# Designing a minibinder for a GntR C-terminal domain-containing protein

The target is a GntR C-terminal domain-containing protein from Desulfovibrionaceae.

Target sequence: MQVEGFVTILPQRGVVVNALTHEDKKYIFEVCGGLEYQAVISTFPLLTEEHILEMEMYNSRIMMSSKGSRYEDCNAINSNFHNAYLKACPNPYLVYLLHMNRERLFVFTERDWGEKFREANYNEHNVIIDLVRAGDAQKMAEYIRDIHWAYTWE

Starting binder: MSLDELLEEFLEADTEEEAEKGFKKSEKKGKSEIKSEIADKLEKARSTLDVDDIEDALNLAADDGFVNAGLALFRLLKEAEAKEAAAQ

Folding the sequences together gives this model.
Amino acid sequence: MQVEGFVTILPQRGVVVNALTHEDKKYIFEVCGGLEYQAVISTFPLLTEEHILEMEMYNSRIMMSSKGSRYEDCNAINSNFHNAYLKACPNPYLVYLLHMNRERLFVFTERDWGEKFREANYNEHNVIIDLVRAGDAQKMAEYIRDIHWAYTWE
Amino acid sequence: MSLDELLEEFLEADTEEEAEKGFKKSEKKGKSEIKSEIADKLEKARSTLDVDDIEDALNLAADDGFVNAGLALFRLLKEAEAKEAAAQ
Repeated sequence: MQVEGFVTILPQRGVVVNALTHEDKKYIFEVCGGLEYQAVISTFPLLTEEHILEMEMYNSRIMMSSKGSRYEDCNAINSNFHNAYLKACPNPYLVYLLHMNRERLFVFTERDWGEKFREANYNEHNVIIDLVRAGDAQKMAEYIRDIHWAYTWE
Repeated sequence: MSLDELLEEFLEADTEEEAEKGFKKSEKKGKSEIKSEIADKLEKARSTLDVDDIEDALNLAADDGFVNAGLALFRLLKEAEAKEAAAQ
């Protein structure tokens, strides 16, 4: 999953920006995990069956993308999976900080959505969905912070 | 909701909010062109009732920000998959 040494070209400016270091990514992952932990706790009482169905739809689309590339943007699909519940979060400051840190990772990091990475995310998202359906906000928040946002090399 | 009802509702929808959700992602295409492409996929899915055609319509609708249509198609997809599994 790890990508090193990326240079990002900004279309309007042509300025080259150095890629995030492994240490930068590790710390940003940690920040995002903590922010999403609290976002989940705050949002959980507001979740409906419609939110869960939307999560399931986007998770199904991650695996559909392995059939071809024409309609595929796995980064966007993955973001929409999380946004399906985060859009109900009542704390706009928390959501803003989380989104800004997620965008920093995505803008400066190119991810390889190969079959292994897609399957890992699909399986983790299914655990998240199961925890939502079980009514277990605490375990959902812990899983997202400790497993889903874990910075690991595979 | 039947696929015919979904198609009629989608083609007659006139809310700026629904169309506006799609335009951030499809800046190069007009609102009318996007709806026409989704309608074509819906019509094909209706005529074939094939899982793959339903998936194509679903992905196009969701990609272009028509989330409600995407959710309706997802429900139809789950039904179609369940019927195939029961027929095995």

Every structure and every effect on binding here is a computed prediction, not a measurement.

## Design 1

The binder's Lys25 grazes the target's Ala76, Asn59 hydrogen-bonds to target Arg61, and Leu71 rests on target Leu53, Glu54 and Met57. With isoleucine in place of Lys25, tyrosine in place of Asn59 and glycine in place of Leu71, how does binding compare with the starting baseline?

It is predicted to be far worse, with no reliable pose. Glycine removes a hydrophobic side chain and can destabilize helix 4, a plausible but unisolated cause.

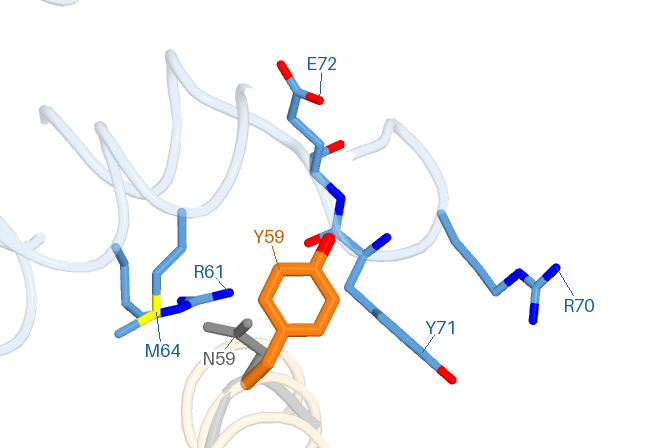
Tyrosine in place of Asn59, overlaid on the earlier pose near target Arg61, Met64 and Tyr71, with the old side chain gray, the new orange and target residues blue. These views use one predicted model apiece and draw its polar contacts as dashes; the description keeps to bonds found in a majority of the models.

## Design 2

Binder Asp52 has no lasting target contact, while Phe74 lies against target Leu53, Glu56, Met57 and Ser60. What do asparagine in place of Asp52 and tryptophan in place of Phe74 do to affinity?

They lower predicted affinity and leave the pose uncertain. The larger ring may fit poorly in this arrangement.

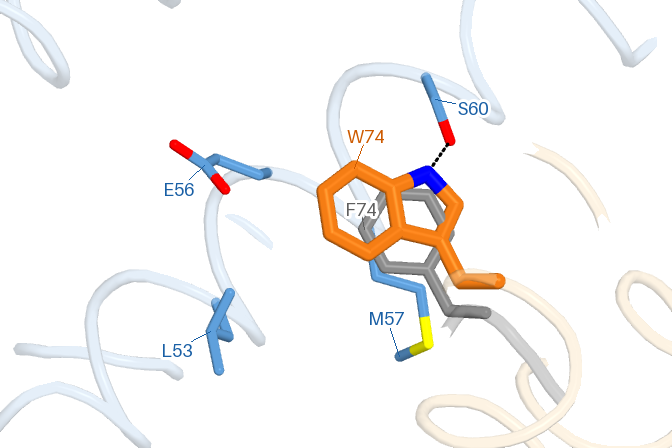
Tryptophan in place of Phe74, beside target Leu53, Glu56, Met57 and Ser60.

## Design 3

Binder Glu55 touches target Met64 and forms a salt bridge with Lys67. Is binding better or worse with aspartate in place of Glu55 and, again, tryptophan in place of Phe74?

Better, by prediction, so this becomes the baseline. The binder shifts: Asp55 pairs with target Arg61, and Trp74 covers Glu56, Met57 and Ser60. Binder Ala62 moves from target Arg61 to Tyr58, and the backbone at 62 and 63 hydrogen-bonds to target Asn80. Binder Asp63 and Arg75 lose their salt bridges. The shorter acid may favor a pose that accommodates tryptophan.

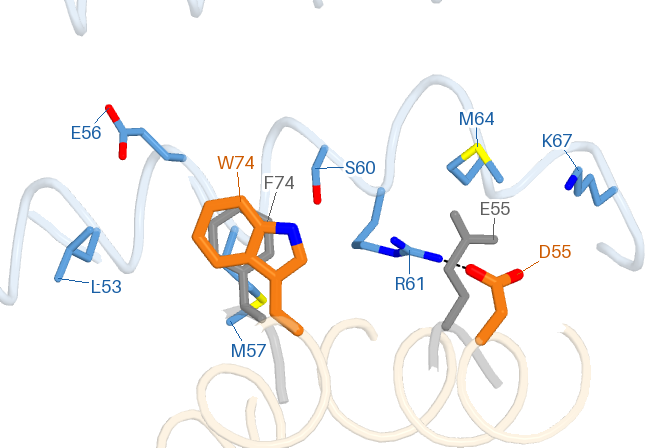
Tryptophan in place of Phe74 and aspartate in place of Glu55, with target Met57, Ser60, Arg61 and Lys67.

## Design 4

Binder Ser2, in a loop, has no regular target partner, and Asp55 pairs with target Arg61. Do threonine in place of Ser2 and glutamate in place of Asp55 weaken or strengthen binding?

They weaken modelled binding, and no dependable pose emerges. As in design 2, Trp74 fares poorly alongside Glu55, suggesting that it needs Asp55.

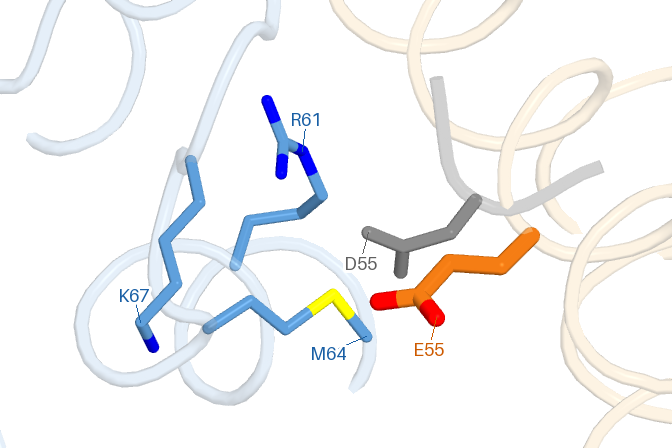
Glutamate in place of Asp55, near target Arg61, Met64 and Lys67.

## Design 5

Binder Asp55 pairs with target Arg61, Gly70 skims Met57, and Trp74 covers Glu56, Met57 and Ser60. How does binding compare after putting glutamate in place of Asp55, alanine in place of Gly70 and phenylalanine in place of Trp74?

It is predicted to beat the baseline, and all three mutations stay. The pose shifts, giving up the target Tyr58 and Asn80 contacts. Glu55 again meets target Met64, Phe74 and Arg75 reach Leu53, and Ala62 and Asp63 return to Arg61.

Only Ala70 distinguishes this binder from the start, so it accounts for the gain over that sequence. Its methyl group rests on target Met57 and probably also steadies helix 4.

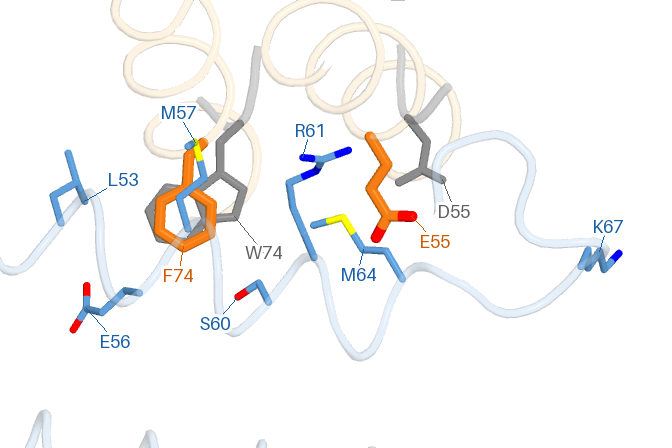
Phenylalanine in place of Trp74 and glutamate in place of Asp55, with target Leu53, Met57, Arg61 and Met64.

## Design 6

Binder Glu43 makes no sustained target contact, and Ala62 touches target Arg61. What do tyrosine in place of Glu43 and aspartate in place of Ala62 do to affinity?

They raise computed affinity, and both are kept. Asp62 nestles against target Tyr58 and Arg61, hydrogen-bonding to the first and forming a salt bridge with the second. Tyr43 finds no partner, so the well-placed negative charge is the likelier cause.

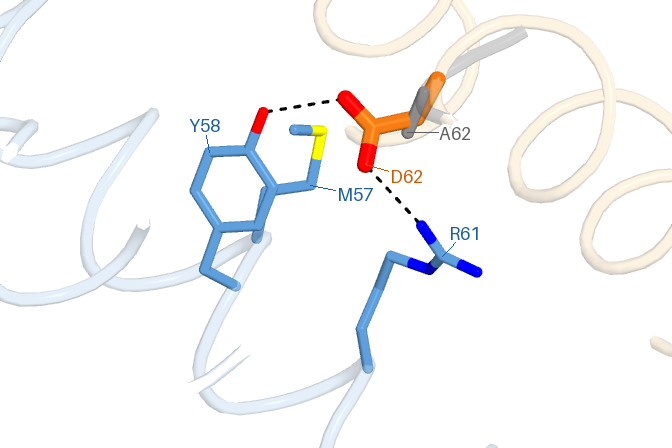
Aspartate in place of Ala62, beside target Met57, Tyr58 and Arg61.

## Design 7

Binder Glu55 meets target Met64 and Lys67, while Leu58 lies against Met57 and Arg61. Do tryptophan in place of Glu55 and serine in place of Leu58 leave binding better or worse?

Worse, by prediction. Trp55 reaches target Ser60, Arg61 and Met64 but cannot keep the salt bridge, and Ser58 only brushes Met57. The added bulk apparently fails to repay the lost charge and leucine packing.

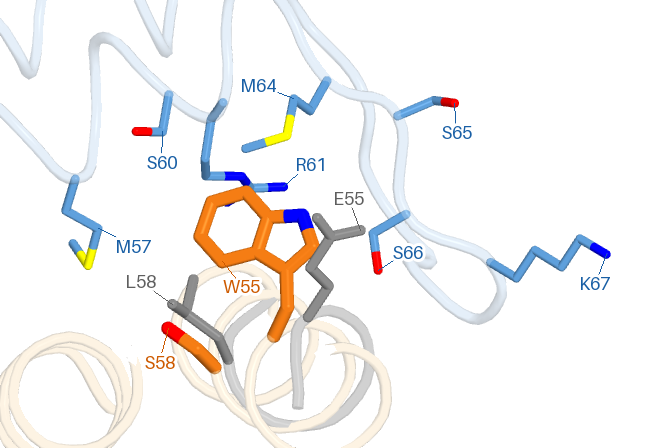
Tryptophan in place of Glu55 and serine in place of Leu58, near target Met57, Arg61, Met64 and Lys67.

## Design 8

Binder Asn59 hydrogen-bonds to target Arg61, and Asp62 engages both Tyr58 and Arg61. Do histidine in place of Asn59 and alanine in place of Asp62 weaken or strengthen binding?

They greatly weaken predicted binding. His59 keeps the hydrogen bond and touches target Met64 and Tyr71, while Ala62 merely rests on Arg61. Losing aspartate's polar bonds probably hurts, though histidine may contribute.

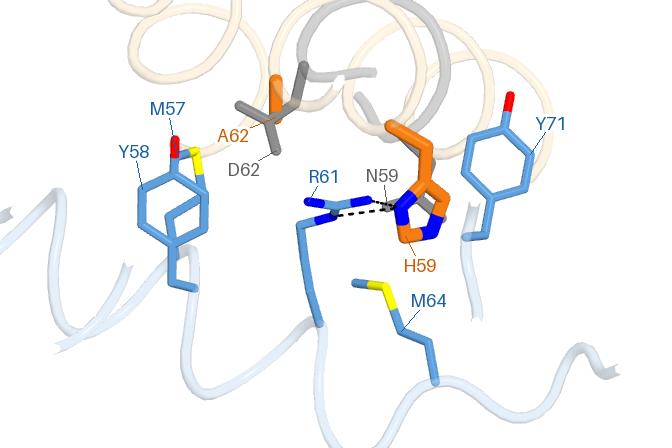
Histidine in place of Asn59 and alanine in place of Asp62, with target Tyr58, Arg61, Met64 and Tyr71.

## Design 9

Binder Phe10 has no persistent target contact, Asp64 grazes target Arg70, and Val67 skims Glu54 and Tyr58. How does binding compare with lysine in place of Phe10, asparagine in place of Asp64 and isoleucine in place of Val67?

It is expected to improve, making this the baseline. Ile67 settles against target Tyr58, while Lys10 and Asn64 hold no target contact. Isoleucine's extra carbon may fill a gap, although no design separates these mutations.

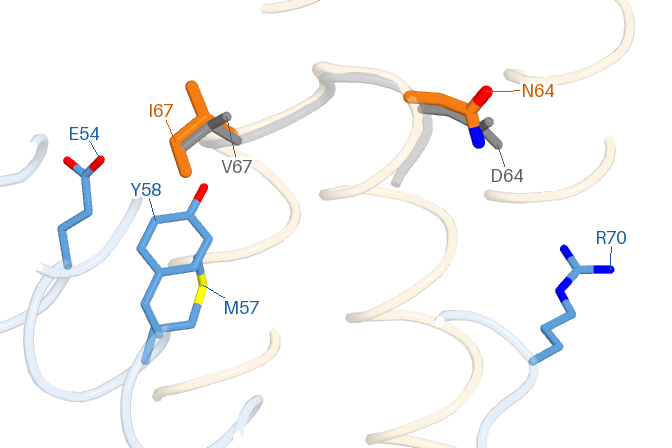
Isoleucine in place of Val67 and asparagine in place of Asp64, near target Glu54, Tyr58 and Arg70.

## Design 10

Binder Glu37 lacks a regular target partner, Ile67 touches target Tyr58, and Ala70 touches Met57. What do glutamine in place of Glu37, leucine in place of Ile67 and phenylalanine in place of Ala70 do to affinity?

Predicted affinity falls sharply, with no trustworthy pose. A ring at 70 may be too large for the space beside target Met57.

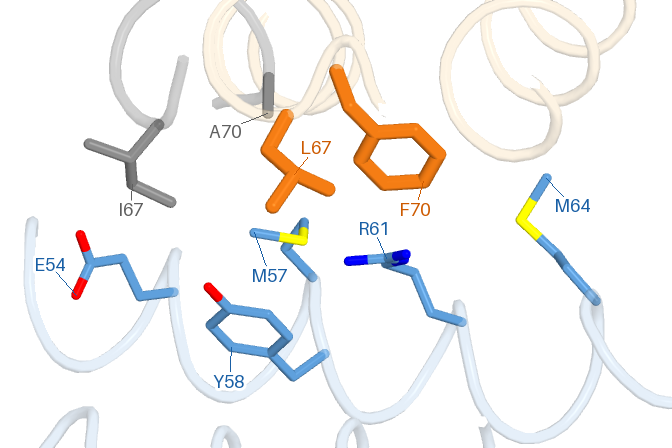
Phenylalanine in place of Ala70 and leucine in place of Ile67, near target Met57 and Tyr58.

## Design 11

Binder Glu37 and Leu60 have no lasting target contacts, while Phe74 spans target Leu53, Glu56, Met57 and Ser60. Is binding better or worse with threonine in place of Glu37, isoleucine in place of Leu60 and leucine in place of Phe74?

Far worse in the prediction. Leu74 reaches only target Glu56 and Met57. Binder Asp62 and Ile67 gain contact with Met57, but Ala70 loses it, Asp62 no longer nestles against Arg61, and Arg75 loses its salt bridge to target Glu50. Leucine probably covers too little surface, though the other mutations could disturb the binder's helices.

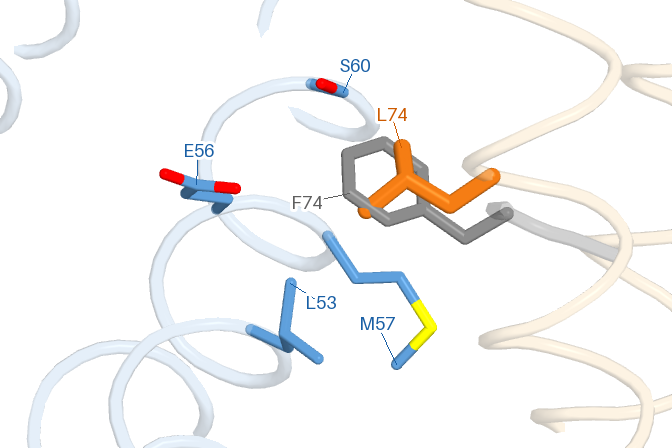
Leucine in place of Phe74, beside target Leu53, Glu56, Met57 and Ser60.

## Design 12

Binder Leu58, Ala70 and Phe74 all touch target Met57. Do valine in place of Leu58, leucine in place of Ala70 and glutamine in place of Phe74 weaken or strengthen binding?

They severely weaken modelled binding, and the pose is unresolved. Shortening one side chain, enlarging another and making the third polar likely spoils the fit around that methionine.

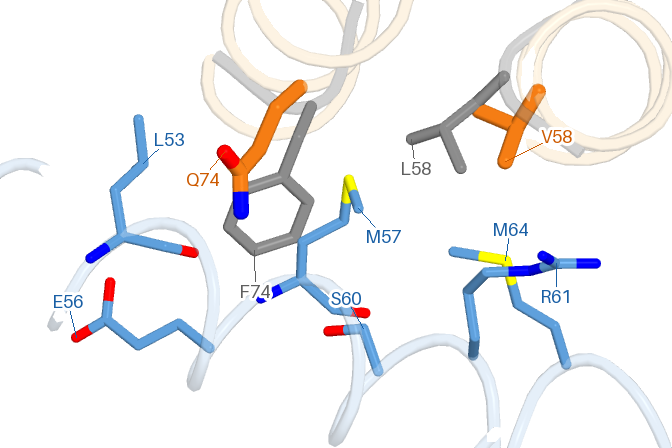
Glutamine in place of Phe74 and valine in place of Leu58, overlaid on the earlier pose near target Leu53, Met57 and Arg61.

## Design 13

Binder Glu55 pairs with target Lys67, while Leu58 and Ala70 flank Met57. How does binding compare with glutamine in place of Glu55, valine in place of Leu58 and leucine in place of Ala70?

It is predicted to be far worse, again without a reliable pose. Keeping Phe74 does not rescue Val58 and Leu70, which casts suspicion on that pair, although the lost charge may also matter.

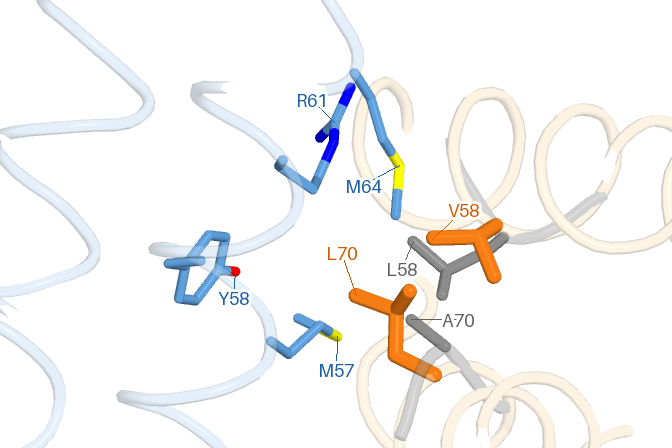
Valine in place of Leu58 and leucine in place of Ala70, overlaid on the earlier pose near target Met57 and Arg61.

## Design 14

Binder Leu58 contacts target Met57 and Arg61, Ile67 contacts Tyr58, and Ala70 contacts Met57. What do lysine in place of Leu58, methionine in place of Ile67 and valine in place of Ala70 do to affinity?

They lower computed affinity steeply, leaving no credible pose. Lysine may repel target Arg61, and even valine may crowd position 70.

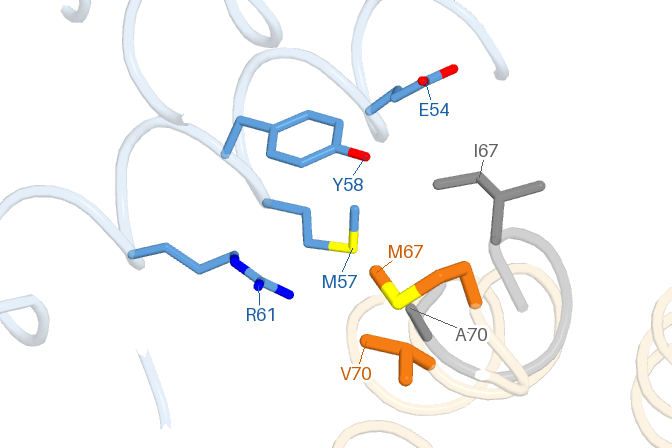
Methionine in place of Ile67 and valine in place of Ala70, near target Met57 and Tyr58.

## Design 15

Binder Glu55 and Arg75 form salt bridges with target Lys67 and Glu50 respectively, and Leu71 rests on Leu53, Glu54 and Met57. Do leucine in place of Glu55, tyrosine in place of Leu71 and glycine in place of Arg75 leave binding better or worse?

Far worse, by prediction, with an uncertain pose. Neither salt bridge can survive, and tyrosine may not fit leucine's space.

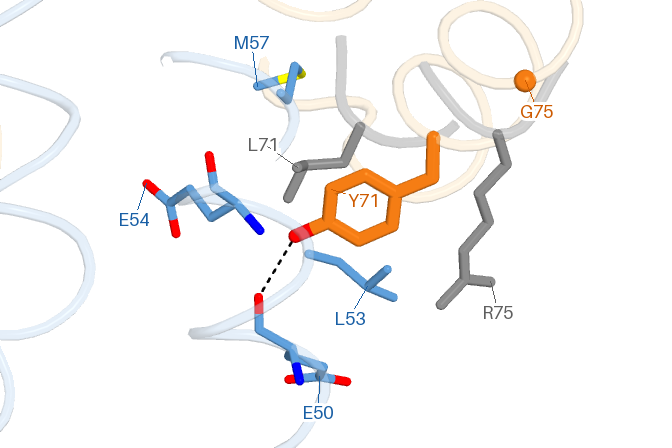
Tyrosine in place of Leu71 and glycine in place of Arg75, with target Glu50, Leu53, Glu54 and Met57.

## Design 16

Binder Lys41 has no stable target contact, Asn59 hydrogen-bonds to target Arg61, and Phe74 spans Leu53, Glu56, Met57 and Ser60. Do valine in place of Lys41, histidine in place of Asn59 and tyrosine in place of Phe74 weaken or strengthen binding?

They greatly weaken predicted binding. Yet Tyr74 keeps the same partners, His59 keeps the hydrogen bond and adds target Met64, and Val41 gains no contact. The contacts do not explain the drop, though histidine also features in design 8.

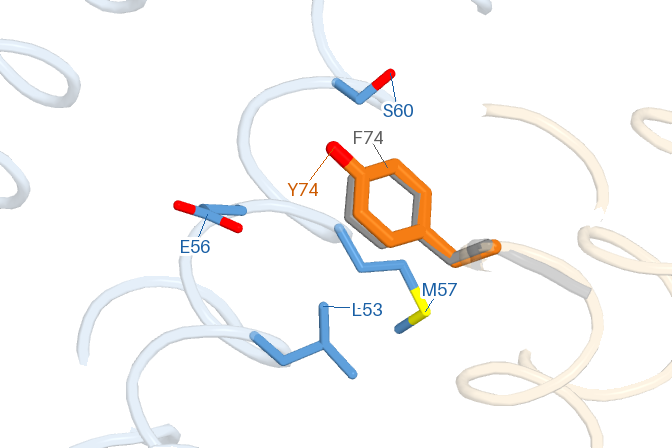
Tyrosine in place of Phe74, beside target Leu53, Glu56, Met57 and Ser60.

## Design 17

Binder Asn59 hydrogen-bonds to target Arg61, and Leu77 grazes Met64. How does binding compare with tryptophan in place of Asn59 and methionine in place of Leu77?

It is predicted to be far worse than the baseline. Trp59 touches target Arg61, Met64 and Ser65 without the hydrogen bond, and Met77 meets Met64. The pose shifts, and binder Leu58 loses target Arg61. The bulky ring may be displacing the binder.

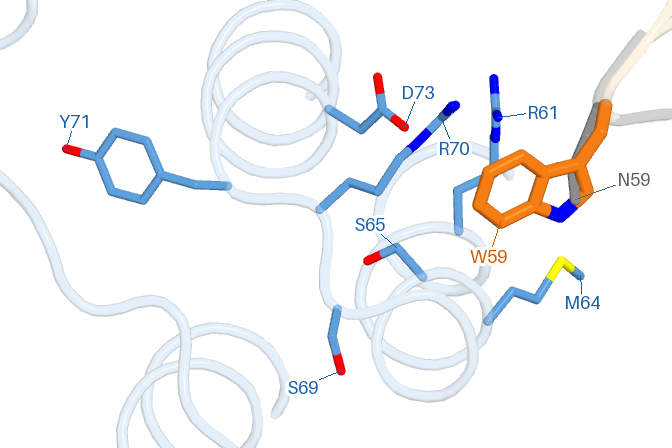
Tryptophan in place of Asn59, near target Arg61, Met64, Ser65 and Tyr71.

## What this target wants

Design 9 is the best overall, with a confidently modelled interface and far better predicted binding than the start. It carries Lys10, Tyr43, Asp62, Asn64, Ile67 and Ala70.

Final binder: MSLDELLEEKLEADTEEEAEKGFKKSEKKGKSEIKSEIADKLYKARSTLDVDDIEDALNLADDNGFINAALALFRLLKEAEAKEAAAQ

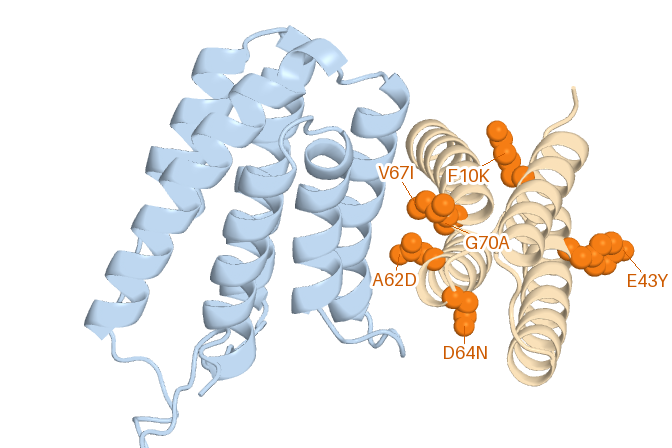
The final complex, with the target pale blue, the binder pale orange and side chains that differ from the start as orange spheres.

The predictions favor binder helices 3 and 4 presenting a close-fitting hydrophobic patch around target Met57: leucine at 58 and 71, alanine at 70 and phenylalanine at 74, with isoleucine at 67 against target Tyr58. Tryptophan at 74 is favored only alongside Asp55, in a shifted pose.

Around that patch they favor complementary polar groups. Binder Asn59, Asp62 and Asp63 engage target Arg61, with Asp62 also bonding to Tyr58. Binder Glu55 pairs with target Lys67, and Arg75 with target Glu50.

The predictions discourage anything larger than alanine at 70, rings at 59, replacing either leucine, putting leucine, glutamine or tyrosine at 74, and removing the salt bridges. Because these mutations come in combinations, each warning is an inference.